# Side-chain recognition between a minibinder and a DUF4276 family protein

The target was a DUF4276 family protein: MKTIVFFLEGPSEREMLEGLLPRILPADARIRYMVFKGKQDLEKNLVRRLRGWRLPDSVFVVMRDQDSGNCHVVKQKLVDLCQQAGKDDVLIRVACHELESFYLGDLDAVEKGLGIRGLSAKQNNRKYRNPDNLGNPAEEIGKLTAGLYQKVAGSRAIGQHLDPACNRSHSFTVLVSGIRRLLEAT

The starting minibinder was: NKNELMEEFNALFIEYLKLSRDGEEAKKYKKIMQEIAKLTKKVTEEGDKEAKKKLKEKKKALKKLKAEMQ

Folding the sequences together gives this model.
Amino acid sequence: MKTIVFFLEGPSEREMLEGLLPRILPADARIRYMVFKGKQDLEKNLVRRLRGWRLPDSVFVVMRDQDSGNCHVVKQKLVDLCQQAGKDDVLIRVACHELESFYLGDLDAVEKGLGIRGLSAKQNNRKYRNPDNLGNPAEEIGKLTAGLYQKVAGSRAIGQHLDPACNRSHSFTVLVSGIRRLLEAT
Amino acid sequence: NKNELMEEFNALFIEYLKLSRDGEEAKKYKKIMQEIAKLTKKVTEEGDKEAKKKLKEKKKALKKLKAEMQ
């Protein structure tokens, strides 16, 4: 029995993953969530929490939103912290802007999750062809859903419908393939 | 109270998702739900007292409509 441990900035990521992971993980995988109060809380505590994790056959995923920084720099900083903790099997994924980029990459999931229509036809719109390039994806999904999207509740609703194989967010695609490879290697 | 308002919104949202998306009553329900979402944001982010009053009114309207749809 293998345990996959997610280190998350907040509850929205957990809600999204709870809808998504059952459709991409093997049936015998055990899932654990370590939810923090933002990026500073996660970065302050990552080494200690990884060192304190003693359950054998565990693999680790650290998820962090990119703020205004460079994705490569943010990822390298987290890699360095995980190396300080002495853990070998840590997958680090950075969302390019905000978690909402994943949702804008799959407007069919937004339609199904929030009970609204007409969104999926917009997927080829310039804004939604590559949602990782949007600077304000949270504001955009708010406009697109006429205010119905709320971050935690919306993540719960949309996450259940996200297509792991078809998403215009490159960050989402990399996350899914990374999780699969991490479990294959173990 | 912010956490309580968000939990109340989530409960209403779950009930909304159980409804048929067709029909005139379902359309009314969706519109009221969108208004509740906007008002909830104004109360939790801005502390808007007028929005808080309207939010209570819209929650009552939603409850009444749900009862009529049974």

All structures and binding outcomes described here were computed, and none was measured.

## Helix 1 and the middle of helix 2

The first variant combined N10A and F13A in helix 1 of the binder. The starting design had no reliable placement on the target, so neither old residue had assignable contacts. The variant ranked lower, leaving the start as the incumbent. It could not be placed reliably either, so contacts offered no explanation.

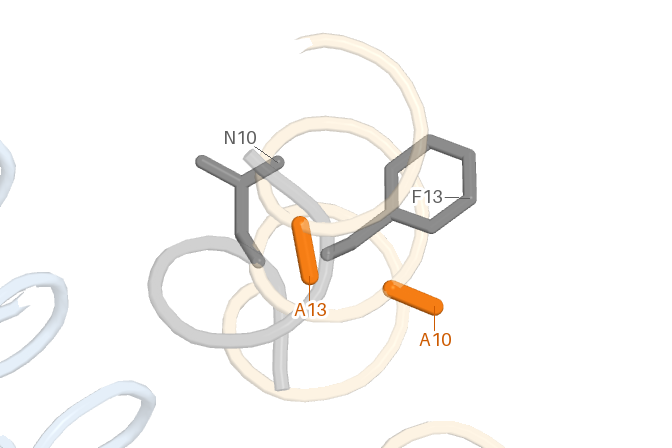
N10A and F13A, with the old binder laid onto the new pose; close-ups show old side chains in gray, new ones in orange and target residues in blue, though none is near enough here. In every panel, a dashed line is a polar contact in that particular model; a bond that most other predictions lack is treated as absent in the text.

The next variant paired N10D with A37G in helix 2, again replacing residues with no defined partners. Predicted affinity rose sharply, and both edits were carried forward in a new incumbent. Binder D10 formed a salt bridge with target R156, while the backbone of binder G37 hydrogen-bonded to target Q150. The carboxylate may have anchored helix 1, and glycine may have let helix 2 approach the target loop closely, but their contributions were not separated.

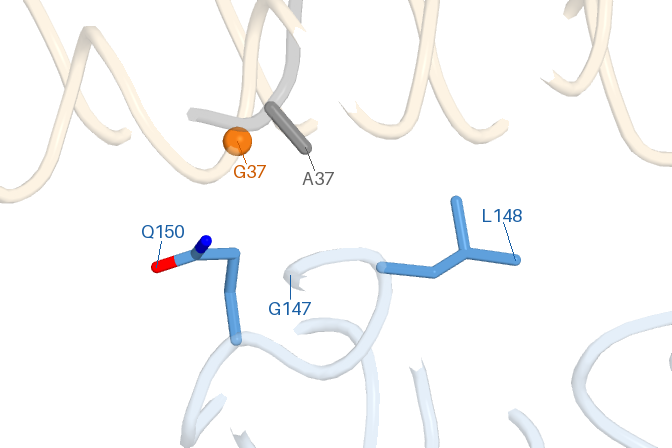
A37G beside target G147, L148 and Q150.

F9S and D10H replaced a ring that lay against target Q150 and the acid that paired with target R156. The result was a large predicted loss, with no dependable binding mode. Serine offered little nonpolar surface, and histidine no negative charge, so either edit could have loosened helix 1.

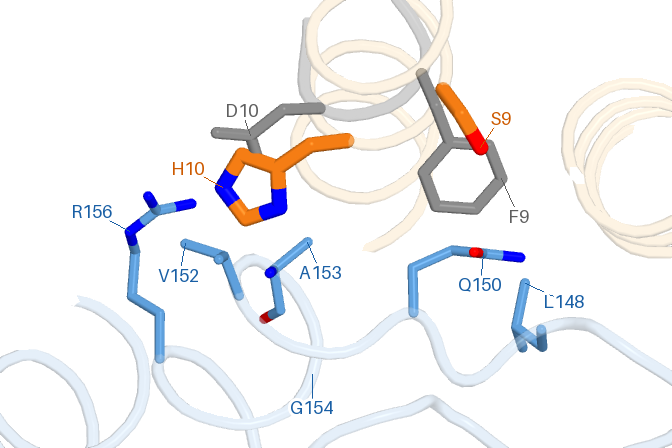
F9S and D10H laid onto the incumbent's pose, near target Q150, A153 and R156.

F13M changed a binder residue nestled among target L114, L148, A153 and A157, while R21Y changed a loop residue resting on target G115. This variant ranked lower. Y21 still met G115, and M13 kept the leucines but lost the alanines. A flexible methionine probably filled this hydrophobic patch less completely than a phenyl ring, although R21Y may also have mattered.

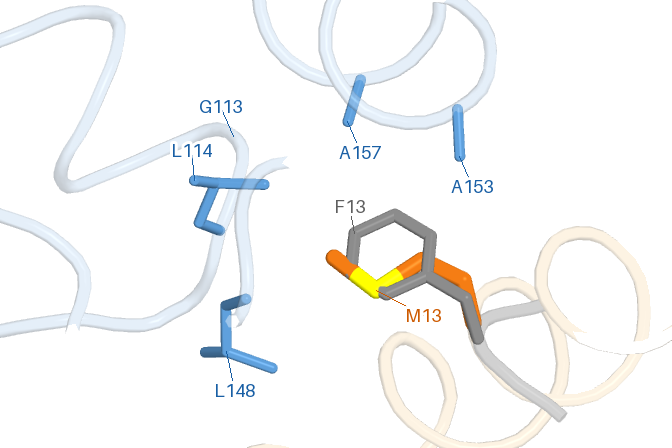
F13M among target L114, L148, A153 and A157.

F13Y altered the same ring and came with M6N, at a methionine that only grazed target Q150. Together they were predicted to diminish binding greatly. The binder's placement became uncertain. Burying a tyrosine hydroxyl without a hydrogen-bond partner would be costly, which may explain the loss, but the polar replacement at position 6 could have shared the blame.

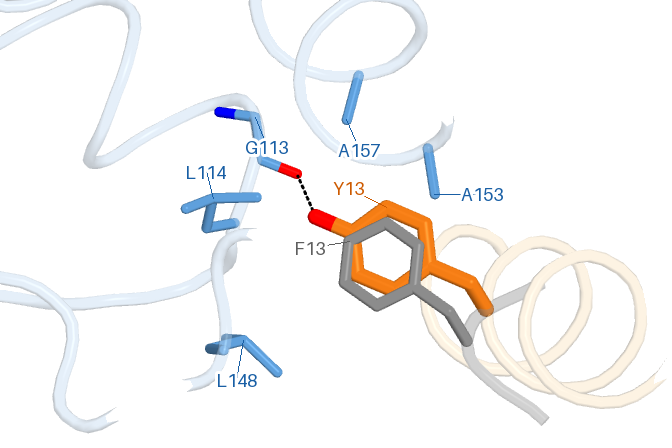
F13Y with target G113, L114, L148, A153 and A157.

## Along helix 2

V43D and T44P replaced helix 2 residues that had no persistent contact with the target. Predicted affinity fell steeply. The new residues made no lasting contact either, yet the interface shifted: binder F13 and Y16 left target L148, and G37 lost its hydrogen bond to target Q150. Binder K30 now met L148, and binder R21 pressed against the like-charged target R117. Proline, and to a lesser degree aspartate, suits the body of a helix poorly, so a distorted scaffold was a plausible cause.

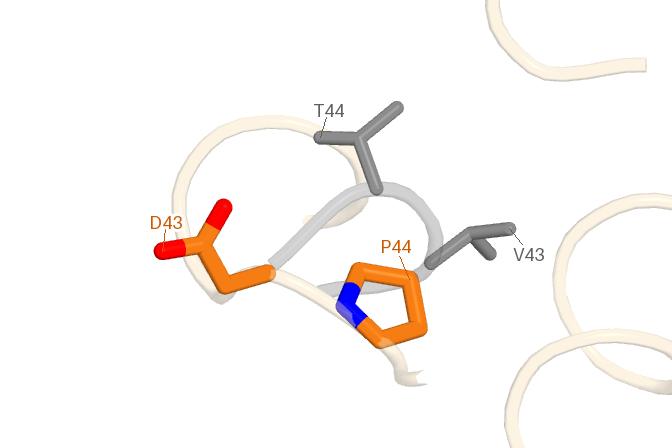
V43D and T44P, with the old binder laid onto the new pose and no target residue close enough to draw.

K30L replaced a helix 2 lysine that just brushed target G115, and E50K reversed a helix 3 charge with no regular target partner. The pair was predicted to boost binding, and both edits passed into the new incumbent. Binder L30 settled against target I116, K50 remained unengaged, and binder Q34 gave up its packing against target L148. The hydrophobic match between leucine and isoleucine seemed the likelier source of the gain, though an electrostatic effect of E50K could not be excluded.

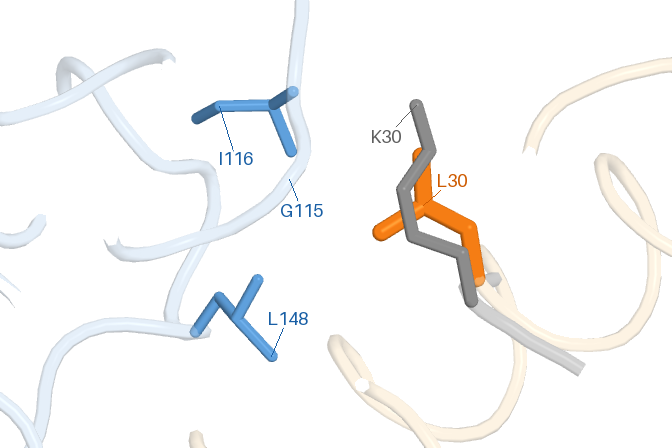
K30L beside target G115, I116 and L148.

## The nonpolar face and its rim

F9E put an acid in place of the ring covering target Q150 and A153. Its companion, Q34D, replaced a glutamine that hydrogen-bonded to the backbone of target T145 and leaned on target A146. The variant ranked far lower and lacked a trustworthy pose. Glutamate presumably could not reproduce the ring's packing, while aspartate was shorter than glutamine and had no amide to donate a hydrogen bond.

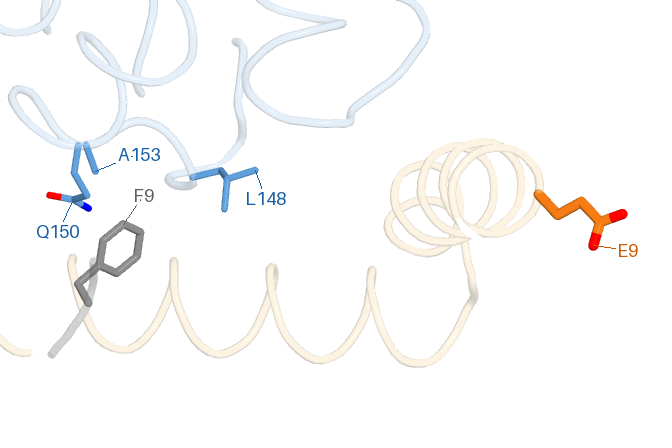
F9E laid onto the incumbent's pose, near target L148, Q150 and A153.

F9H changed that ring again, alongside K38E at a lysine lying across target A146 and G147. A large predicted loss followed, and no contacts could be assigned with confidence. Histidine, though aromatic, may have been too small and polar, and glutamate both shortened the side chain at position 38 and reversed its charge.

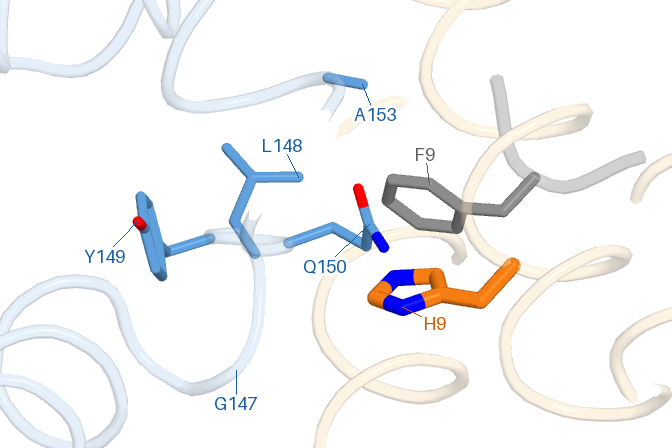
F9H near target L148, Y149, Q150 and A153.

F13V and R21Q returned to the ring in the target's leucine and alanine patch and the arginine on target G115. Predicted affinity dropped far below the incumbent's, and the complex had no well-defined arrangement. Short, branched valine probably could not span the patch, consistent with the incomplete coverage by methionine. The effect of R21Q remained unresolved.

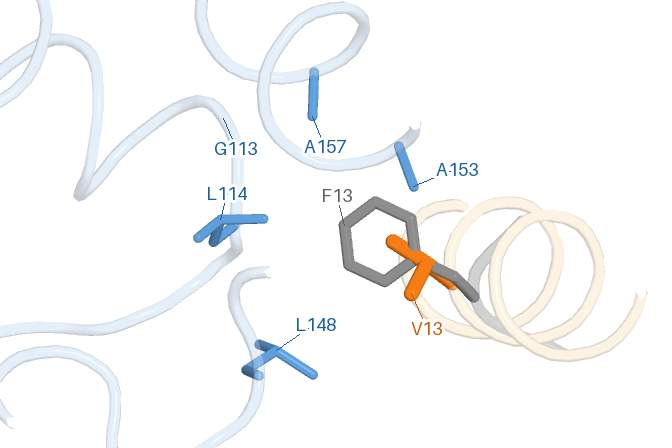
F13V facing target L114, L148, A153 and A157.

L17D and L30V edited the binder leucines that touched target L114 and I116, respectively. They were predicted to diminish binding severely. No convincing pose remained. Aspartate would have set a charge against a nonpolar side chain, and valine may have fallen short of I116.

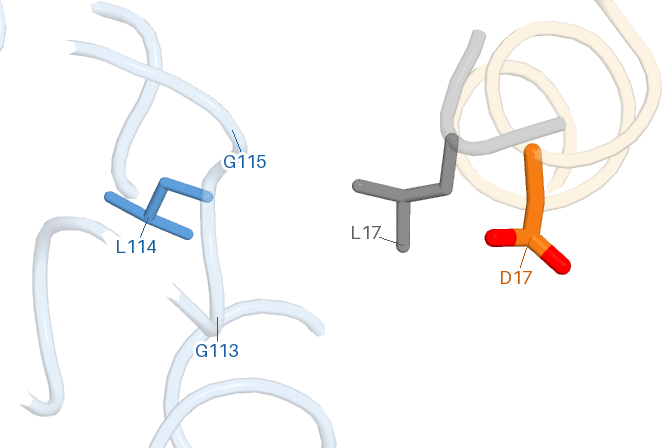
L17D laid onto the incumbent's pose, beside target G113, L114 and G115.

F9L and K38W exchanged the phenylalanine on target Q150 and A153 and the lysine on target A146 and G147. This variant ranked far below the incumbent. L9 retained Q150 but not A153. W38 kept the lysine's partners, reached target G142 and hydrogen-bonded to the backbone of A146, while binder L30 replaced binder M33 against target L148. The tryptophan's added contacts apparently did not offset the thinner packing at position 9, or its bulk itself unsettled the fit.

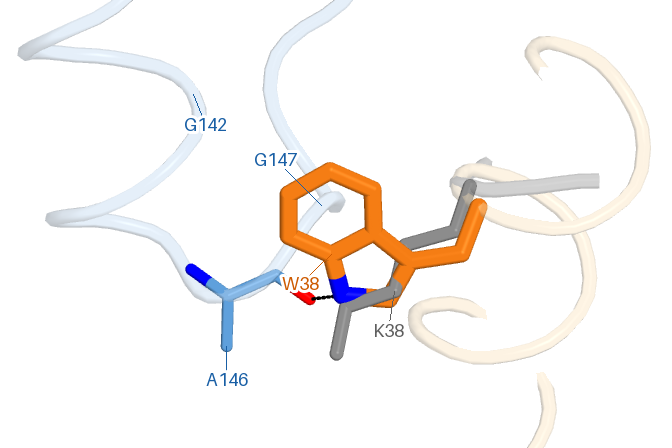
K38W against target G142, A146 and G147.

## Around the target loop from T145 to Q150

D10N and G37A restored the starting residues at the salt bridge to target R156 and the backbone hydrogen bond to target Q150. The predicted loss was large. N10 made only glancing contact with target A153, whereas A37 preserved the hydrogen bond and added packing against target L148. This pointed to the missing salt bridge, although a cost from alanine's methyl group remained possible.

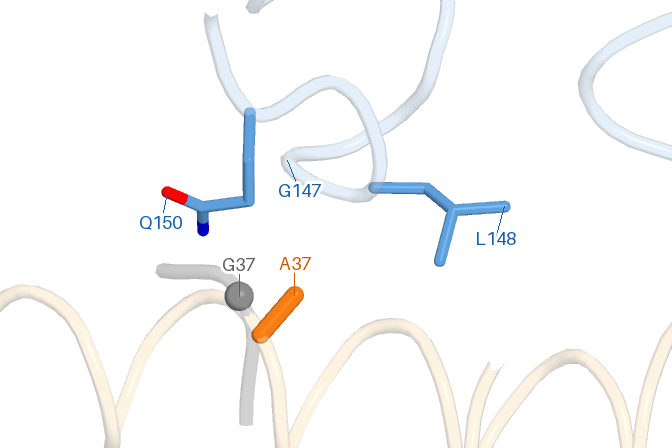
G37A next to target G147, L148 and Q150.

Q34W and G37S enlarged the binder residues that met this loop at target T145 and A146 and at target Q150. Predicted affinity fell a long way, and the binder could no longer be positioned reliably. Extra bulk at either site may have held helix 2 too far from the loop for hydrogen bonding.

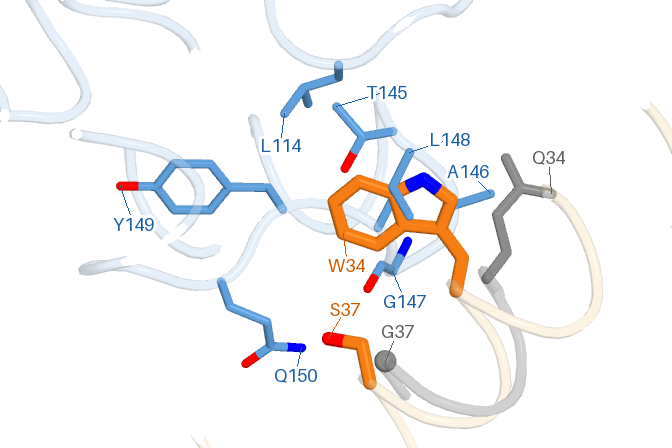
Q34W and G37S laid onto the incumbent's pose, along target T145 to Q150.

G37A, at the contact with target Q150, was next combined with F13L, at the ring spanning target L114, L148, A153 and A157. The variant ranked much lower. A37 again kept its hydrogen bond and met L148, but L13 merely skimmed L114, A153 and A157. Binder Y16 lost its packing against L148 and its hydrogen bond to the L114 backbone, and binder K38 left target A146; new packing arose between Y16 and target G115 and between binder L17 and target G113. Leucine probably underfilled the patch, though alanine may have contributed to the rearrangement.

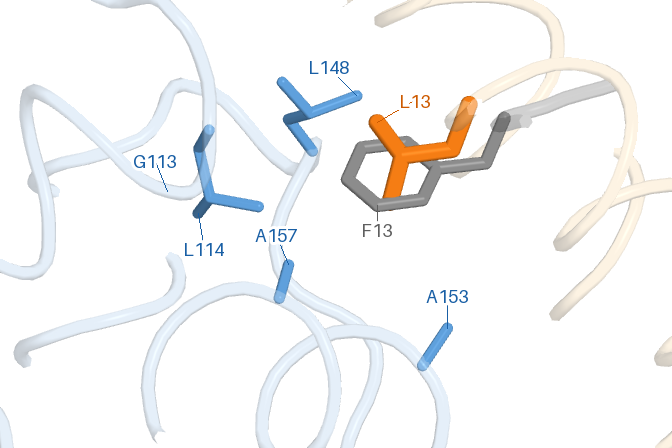
F13L amid target G113, L114, L148, A153 and A157.

M6Y replaced a methionine that in this incumbent rested on target Q150, and Q34V removed the glutamine engaging target T145 and A146. The edits brought a heavy predicted loss and left the binding mode unresolved. Valine's side chain could not hydrogen-bond to the loop, and tyrosine may have crowded Q150. Like the aspartate and tryptophan variants, this suggested that glutamine's reach and amide suited position 34.

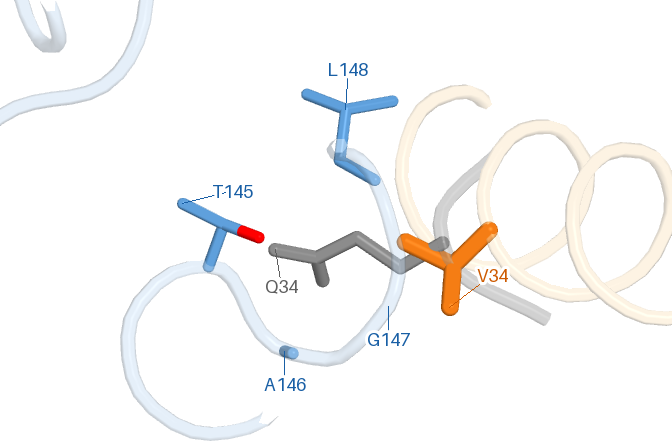
Q34V beside target T145, A146, G147 and L148.

## The whole interface

The best design carried N10D, K30L, A37G and E50K. It ranked far higher than the start and had a confidently predicted interface.

Its sequence was: NKNELMEEFDALFIEYLKLSRDGEEAKKYLKIMQEIGKLTKKVTEEGDKKAKKKLKEKKKALKKLKAEMQ

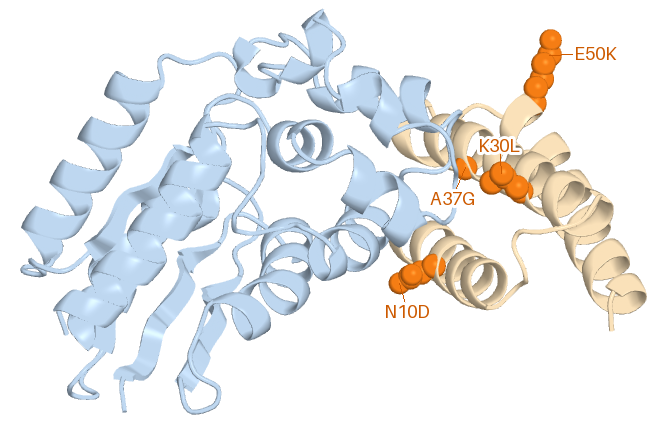
The final complex, with the target in pale blue, the binder in pale orange and the side chains that differ from the start as orange spheres.

The predictions favored a hydrophobic center with polar anchors around it. On the binder, that meant phenylalanine at 13 for target L114, L148, A153 and A157, and phenylalanine at 9 for target Q150 and A153. Leucines at 17 and 30 covered target L114 and I116, and methionines at 6 and 33 lay against target Q150 and L148.

Around this center, the favored binder had aspartate at 10 for target R156, glutamine at 34 for the backbone of target T145, and glycine at 37 for a close approach to target Q150. Binder R21 and K38 laid long side chains over the target's loops. Binder Y16 hydrogen-bonded to the backbone of target L114 and G115, and binder D22 formed a salt bridge with target R117, although Y16, D22 and M33 were never edited.

Because edits always came in pairs, these preferences remained inferences. The predictions disfavored variants that shrank the nonpolar residues or made them polar, removed the charge at 10, replaced the glutamine at 34, added bulk at 37 or put proline into helix 2, even away from the contact surface.